Engineer: Which surface of the target does this binder cover?

Analyst: A largely hydrophobic patch of helices and loops on the HTH-type transcriptional repressor of iron proteins A, from Gammaproteobacteria. All structures and binding changes here are computed, not measured.

Engineer: The target is: MLQVSPLLHQLLLSACQLPLLYHEDGHDGALIELVLHELKAASPLPMFTPLPQSAPLVALCSDFLRQPDIHSTPEQWAARLNKSARTFHRLFRQQTGMAFRDWRQQACVMYALTALREGRTITDVALSLGYEHPAAFTSMFRKTIGQAPTAFVRQMNGGPV

The starting nanobody is: QVQLQESGGGSVQAGGSLRLSCVASGSIFRILIMDWYRQAPGKQRELVAGILSSGRTSYGDFVKGRFTISRDNAKNTVYLQMDSLKPEDTAVYYCAAFALSRSGGFSYYWGHGTQVTVSS

Structure prediction before any mutation:
Amino acid sequence: MLQVSPLLHQLLLSACQLPLLYHEDGHDGALIELVLHELKAASPLPMFTPLPQSAPLVALCSDFLRQPDIHSTPEQWAARLNKSARTFHRLFRQQTGMAFRDWRQQACVMYALTALREGRTITDVALSLGYEHPAAFTSMFRKTIGQAPTAFVRQMNGGPV
Amino acid sequence: QVQLQESGGGSVQAGGSLRLSCVASGSIFRILIMDWYRQAPGKQRELVAGILSSGRTSYGDFVKGRFTISRDNAKNTVYLQMDSLKPEDTAVYYCAAFALSRSGGFSYYWGHGTQVTVSS
């Protein structure tokens, strides 16, 4: 008998907008399976790079997404907002659901996917993101996507069939 | 795991319009990119338009504002509105997606293609 994960529990709470239903004894797997099927059928796919809600943070995120830089620091962002680094980390996580470093990495990956799809070389993309060596970019990309940038390009160029 | 199905292709006179649709189905956990590519006989396949999960769009240089990509996230569907069509736009149009299946890793998935023919 499989238990419901904490993540799935949060999806149930978000999707239904209802009081949490607990089966303290854990005996009604059929009910859980029905809710899971309805969630999968109705829920939108999660966003990869969620955006914040406040105007100053939205502006910084939007500007960053146009040309991401892996070396951009939370101290730089905090200074632009006239906040301490501690306050910036808290607000960023609160509004996006992600730590800044993780969000920055995912933003760089999304830029890389776009640039590679448009025909730019792996080396050029790595340099434009601030990597001095393509190997570091490849490592970051593989960690995030689960495959090397060369594998992504190969699949894209392979086409239908 | 993930299947893509195009529709809306056909024949039209130059200056006309067509709207292509592509539905993604199967065991989908996350879609990062949905694209339209085209390939004319004897030519290399080229990117027409793409849309990221963020909603950000991109277009091939040859589009010059004539085409618009959009999506319906609730239906896992992407659309390509093609206006001011030219004979040079004659090609097979393919939907593609870079997606994470529920049981696997990220992969590029391809549709079967839909023919667009623009006559003089």

Numbering runs sequentially along each chain, and mutations are always the binder's. Do L32R, S53N and S58R undermine what the starting design does well?

Analyst: Yes, predicted binding falls sharply, with no reliable placement of the binder. CDR1's Leu32 lay against target Phe48 and Met110, while in CDR2, Ser53 grazed that patch and Ser58 hydrogen-bonded to target Arg117. Arginines may suit neither greasy nor positive neighbours, but the three changes can't be separated.

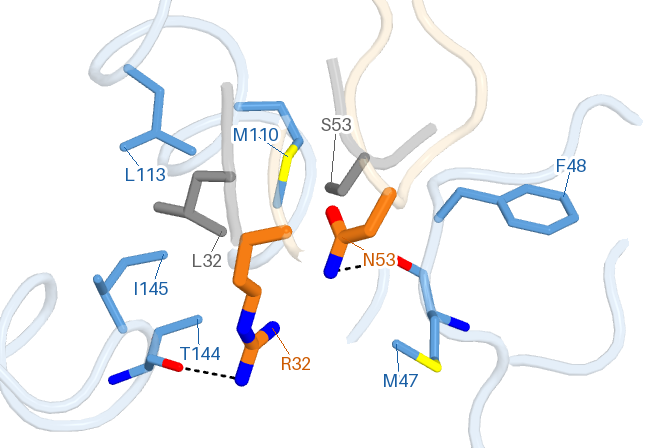
L32R and S53N near target Met47, Phe48 and Met110, with old side chains gray, new ones orange and target residues blue. These views use one predicted model apiece and draw its polar contacts as dashes; the discussion ignores those that don't recur across predictions.

Engineer: Does F106Y, in CDR3, impair binding?

Analyst: No, it improves predicted binding and is kept. Like phenylalanine, the tyrosine rests on target Ile145 and makes a backbone hydrogen bond to Gln147, so the contacts don't explain the gain.

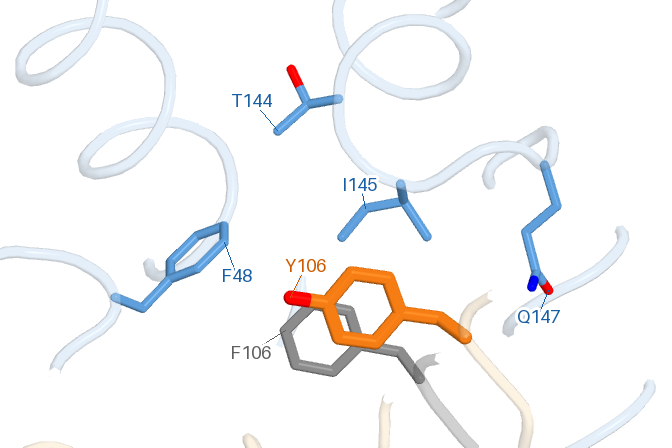
F106Y beside target Ile145 and Gln147.

Engineer: Explain what Y106M with Y108F does.

Analyst: It greatly impairs modelled binding. Both CDR3 residues keep their partners, with Phe108 against target Phe152, Gln155 and Met156. However, the binder shifts, and its Arg30 and Leu32 leave target Phe48. Either mutation could be responsible.

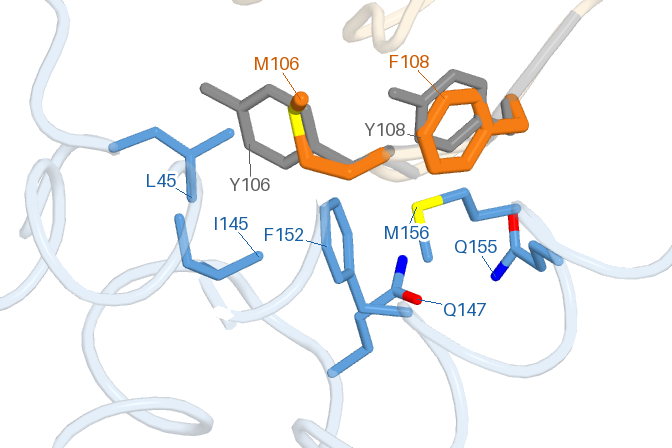
Y106M and Y108F near target Ile145 and Phe152, with the old binder overlaid on the new pose.

Engineer: What affinity change is expected for R102L?

Analyst: A decrease. Neither side chain at this CDR3 position holds a lasting target contact. The cost may be indirect: the binder moves, its Leu32 gains target Met47, and both Arg30 and Leu32 lose Phe48.

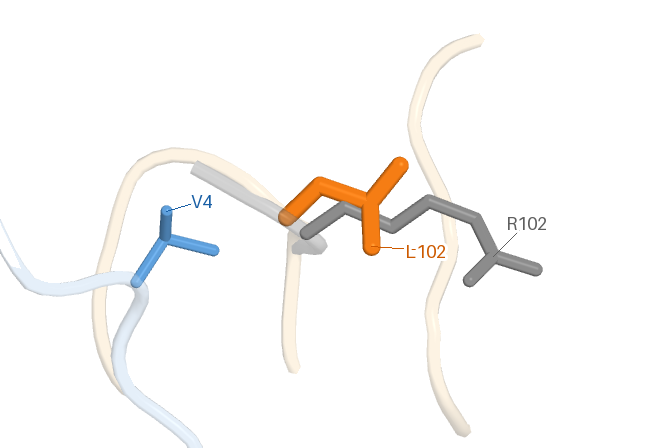
R102L near target Val4, with the old binder overlaid on the new pose.

Engineer: How would you describe the impact of R30F, S58T and R102L together?

Analyst: Positive, the predictions say, and all three are carried forward. In a shifted pose, CDR1's Phe30 covers target Pro46, Met47 and Phe48, where arginine reached only Phe48. Thr58 hydrogen-bonds to target Glu118 instead of Arg117, and Leu102 meets target His9. An aromatic ring plausibly suits that hydrophobic loop, though no mutation earns sole credit. R102L lost on its own, so context seems to matter.

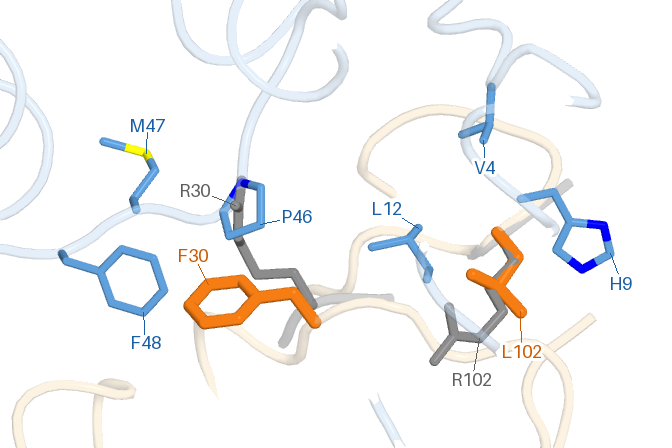
R30F and R102L with target His9, Pro46, Met47 and Phe48, the old binder overlaid on the new pose.

Engineer: Does I33Q undermine the best design so far?

Analyst: Yes, severely, in the model. CDR1's Ile33 sat against target Leu113, Arg117 and Phe152. Glutamine hydrogen-bonds to Arg117 but loses the other two, suggesting that one polar bond can't replace the hydrophobic contact.

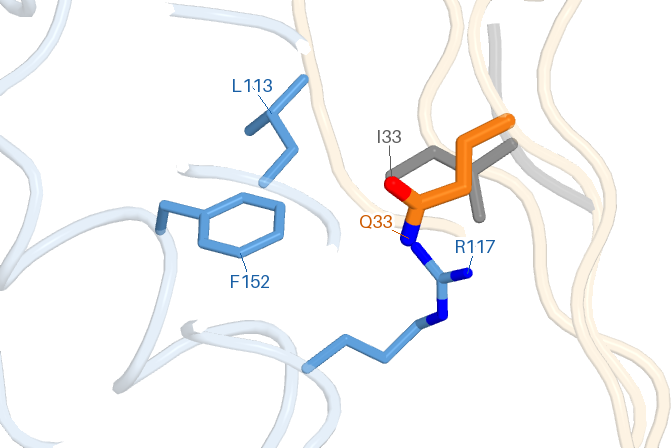
I33Q among target Leu113, Arg117 and Phe152.

Engineer: Does L100Y with Y108L impair binding?

Analyst: Yes, predicted binding is impaired. In CDR3, Leu100 touched target Leu2, Pro44 and Leu45, whereas tyrosine retains only Leu45. Leu108 loses target Phe152, and the binder shifts. Poorer shape fit at either site could account for it.

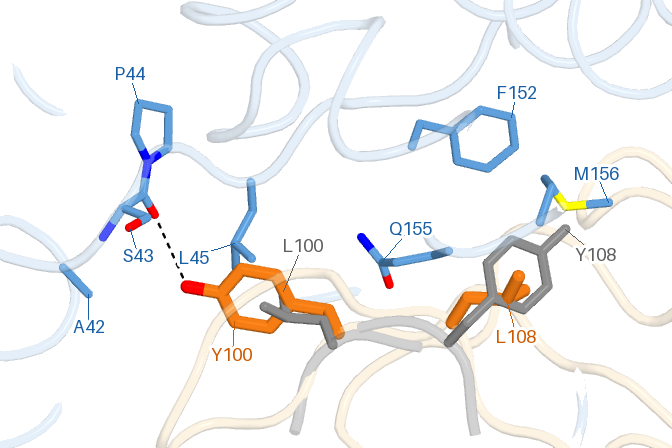
L100Y and Y108L near target Pro44, Leu45 and Phe152.

Engineer: What do G105I and Y108K do?

Analyst: They weaken computed binding substantially. CDR3's Gly105 only brushed the target's first residues, and isoleucine finds no stable partner. Lys108 adds a hydrogen bond to the backbone of target Gln155 but gives up Phe152 as the pose moves. A charged, flexible chain probably replaces the ring poorly, though losing glycine may also strain the loop.

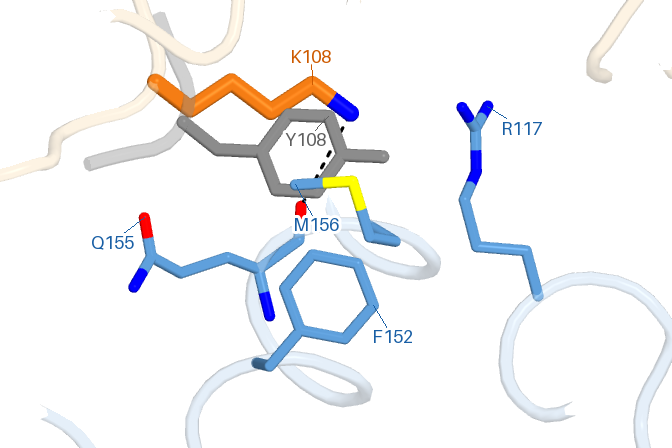
Y108K beside target Phe152, Gln155 and Met156.

Engineer: What is the expected affinity change for Y108Q?

Analyst: A large decrease, and the binder's position becomes uncertain. This isolates Tyr108, whose broad ring against target Phe152, Gln155 and Met156 apparently gives support that a polar amide cannot.

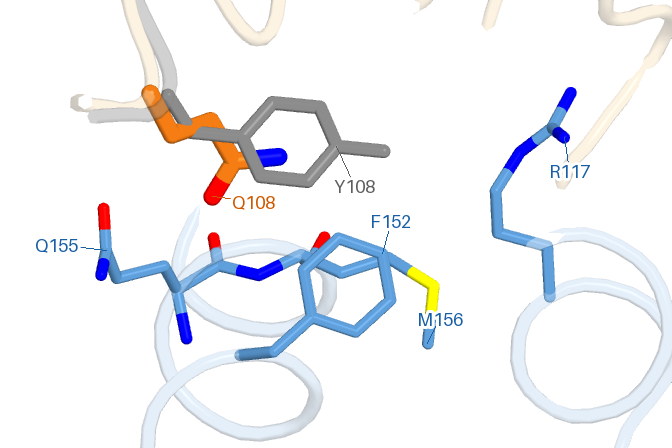
Y108Q near target Phe152, Gln155 and Met156, with the variant overlaid on the earlier pose.

Engineer: How would you describe the impact of I33L and S54N?

Analyst: Positive, by prediction, and both join the best design so far. Leu33 keeps target Arg117 and Phe152 but releases Leu113. In CDR2, Ser54 hardly reached target Met110, whereas the longer asparagine lies against it and hydrogen-bonds to Thr49. That reach may help, but the pair isn't tested separately.

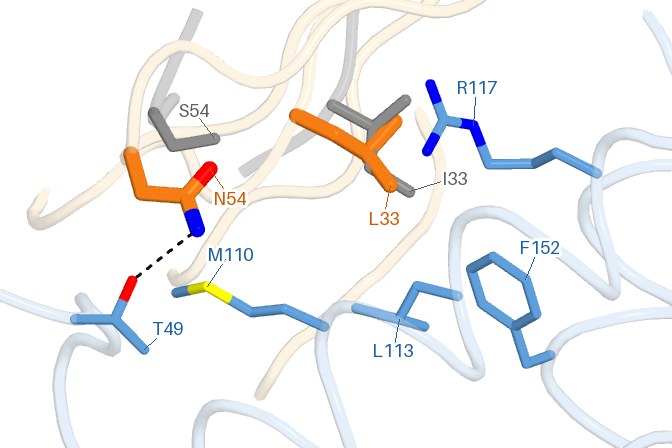
I33L and S54N with target Thr49, Met110, Arg117 and Phe152.

Engineer: Do F30R, L33I and N54D undermine that design?

Analyst: Yes, predicted binding drops. Ile33 regains target Leu113, but Arg30 only skims the loop that phenylalanine covered, and Asp54 loses the Thr49 bond and the Met110 contact. Unlike asparagine, aspartate's side chain cannot donate a hydrogen bond, which may contribute.

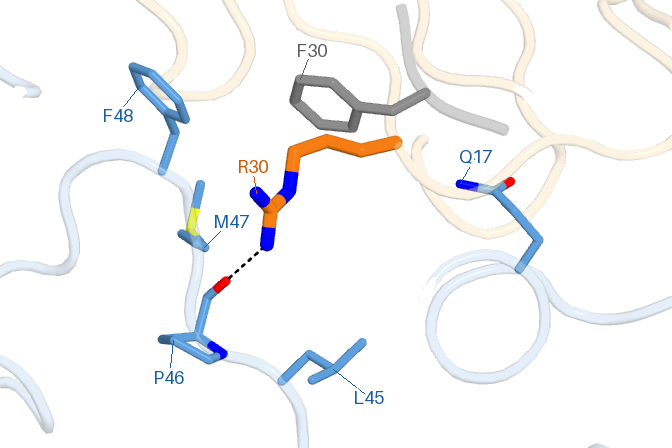
F30R near target Pro46, Met47 and Phe48.

Engineer: Do L33V, G104M and Y108I impair binding?

Analyst: Yes, heavily, as modelled. The shorter Val33 loses target Phe152, and CDR3's Met104 finds no lasting contact where glycine grazed target Leu2. Ile108 keeps tyrosine's partners, yet the binder's Thr58 loses its bond to target Glu118. The blame can't be divided.

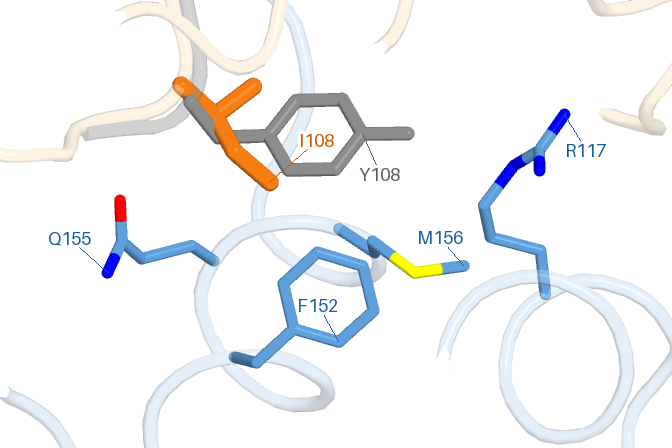
Y108I beside target Phe152, Gln155 and Met156.

Engineer: Explain what Y106F does.

Analyst: It impairs predicted binding. By now Tyr106 also touches target Pro44 and hydrogen-bonds to the backbone of Leu45. Phenylalanine loses both, and the binder's Phe29 and Phe30 leave target Pro46. The hydroxyl seems to help secure that loop.

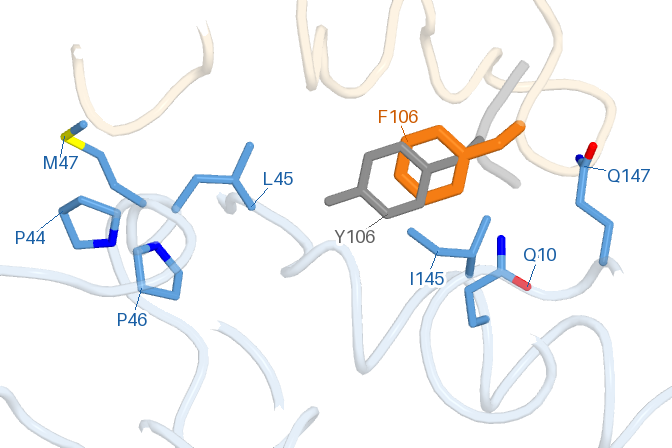
Y106F among target Pro44, Leu45, Ile145 and Gln147.

Engineer: What affinity change is expected from L52W, Y106F and Y108F?

Analyst: A steep decrease. In CDR2, Trp52 adds target Leu113 to leucine's Met110 contact, and Phe108 keeps its partners. But Phe106 lacks the bond to target Leu45, loses Ile145, and the binder shifts. Y106F alone costs less, so the bulkier tryptophan or the second missing hydroxyl probably adds harm.

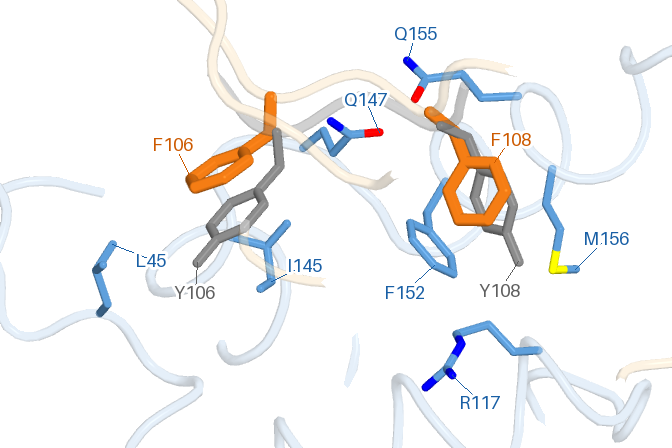
Y106F and Y108F near target Leu45, Ile145 and Phe152.

Engineer: How would you describe the impact of F30Y and L32M?

Analyst: Negative, according to the model. Met32 keeps leucine's contacts with target Met47 and Leu113. Tyr30 stays on target Pro46 but trades packing against Met47 and Phe48 for a hydrogen bond to Met47's backbone, while the binder's Ser53 loses its own bond there. That may be a poor exchange, though Met32 could contribute.

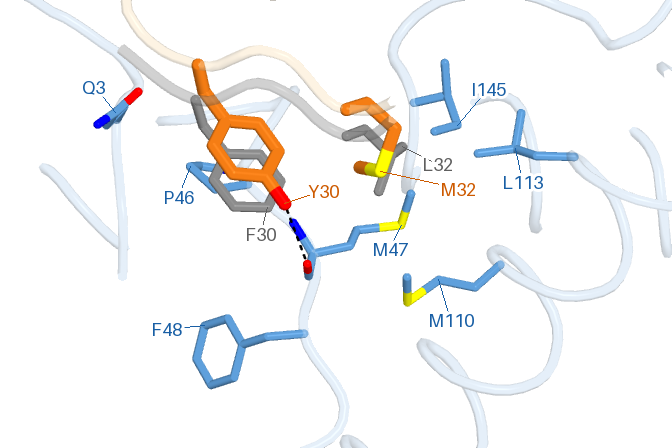
F30Y and L32M near target Pro46, Met47, Phe48 and Leu113.

Engineer: Do D35V, S101P and Y106V undermine the best design so far?

Analyst: Yes, predicted binding falls drastically, and no dependable pose emerges. Valine can reproduce neither the salt bridge from CDR1's Asp35 to target Arg117 nor Tyr106's reach to target Leu45. Ser101 had no firm contact, but proline could distort CDR3. Any of these might matter.

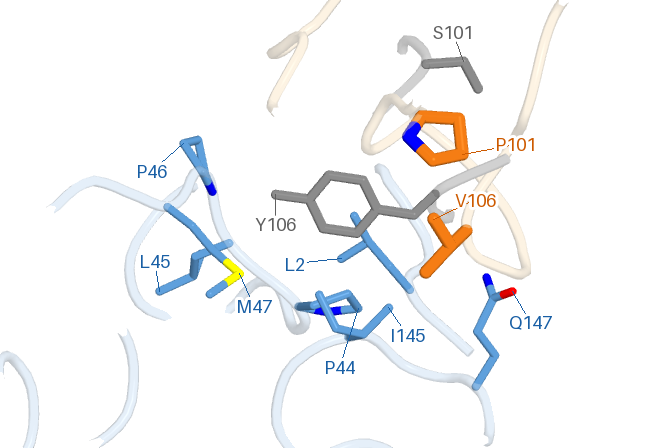
S101P and Y106V near target Leu45 and Ile145, with the variant overlaid on the earlier pose.

Engineer: Do L100I and Y106R impair binding?

Analyst: Yes, computed binding is much weaker. Ile100 loses leucine's contacts with target Leu45 and Pro46. Arg106 keeps the backbone bond to target Gln147 but abandons Pro44, Leu45 and Ile145 for Gly146. The binder shifts, perhaps because both changes loosen the same target loop.

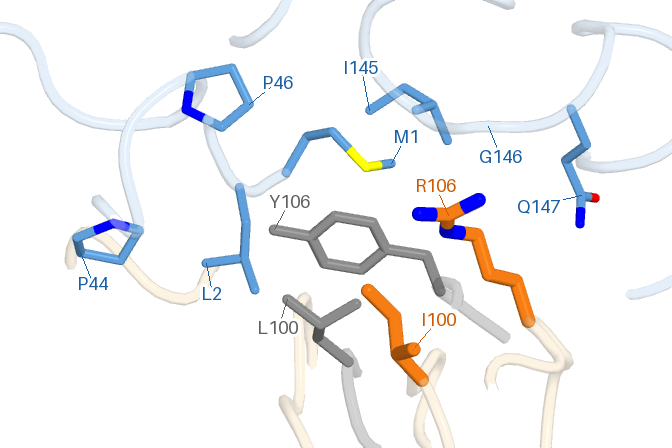
L100I and Y106R near target Pro44, Pro46, Ile145 and Gly146.

Engineer: Explain what F30M does.

Analyst: It lowers predicted affinity. Methionine retains target Pro46 and Phe48 but misses Met47, which the binder's Leu32 and Ser53 also lose. Hydrophobicity alone seems insufficient, and the flat ring probably fits better.

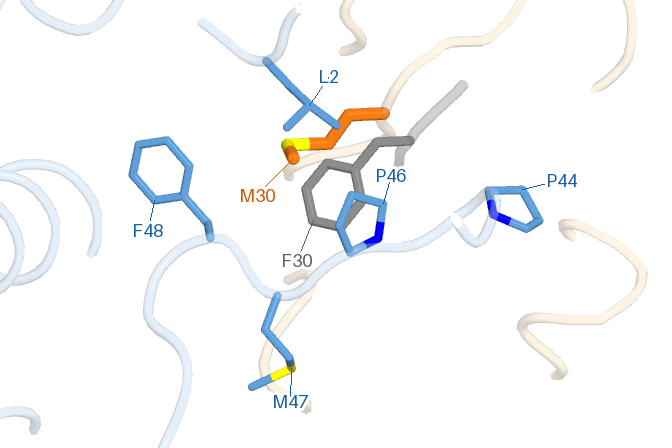
F30M beside target Pro46, Met47 and Phe48.

Engineer: Which design is best overall?

Analyst: The one carrying R30F, I33L, S54N, S58T, R102L and F106Y. It is predicted to bind far better than the start, with a confidently modelled interface: QVQLQESGGGSVQAGGSLRLSCVASGSIFFILLMDWYRQAPGKQRELVAGILSNGRTTYGDFVKGRFTISRDNAKNTVYLQMDSLKPEDTAVYYCAAFALSLSGGYSYYWGHGTQVTVSS

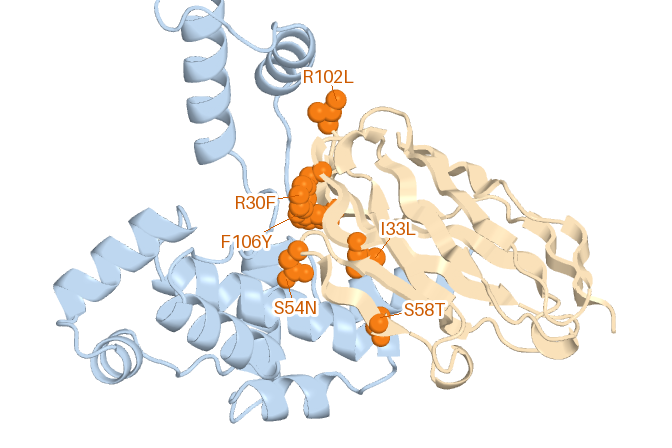
The final complex, with the target pale blue, the binder pale orange and changed side chains as orange spheres.

Engineer: What does this target want from a binder?

Analyst: The predictions favor hydrophobic cover of the target loop from Pro44 to Phe48, using binder Phe30, Leu32 and Leu100, with Tyr106 bonding to its backbone. Around target Phe152, they favor Tyr108 and an aliphatic residue at 33, leucine or isoleucine. Polar support comes from binder Asp35 to target Arg117, Asn54 to Thr49 and Thr58 to Glu118, though none is tested alone.

They disfavor glutamine at 33, methionine at 30 and removing the hydroxyl at 106, and every variant replacing Tyr108 fares worse. Avoid trading snug hydrophobic contact for an extra hydrogen bond.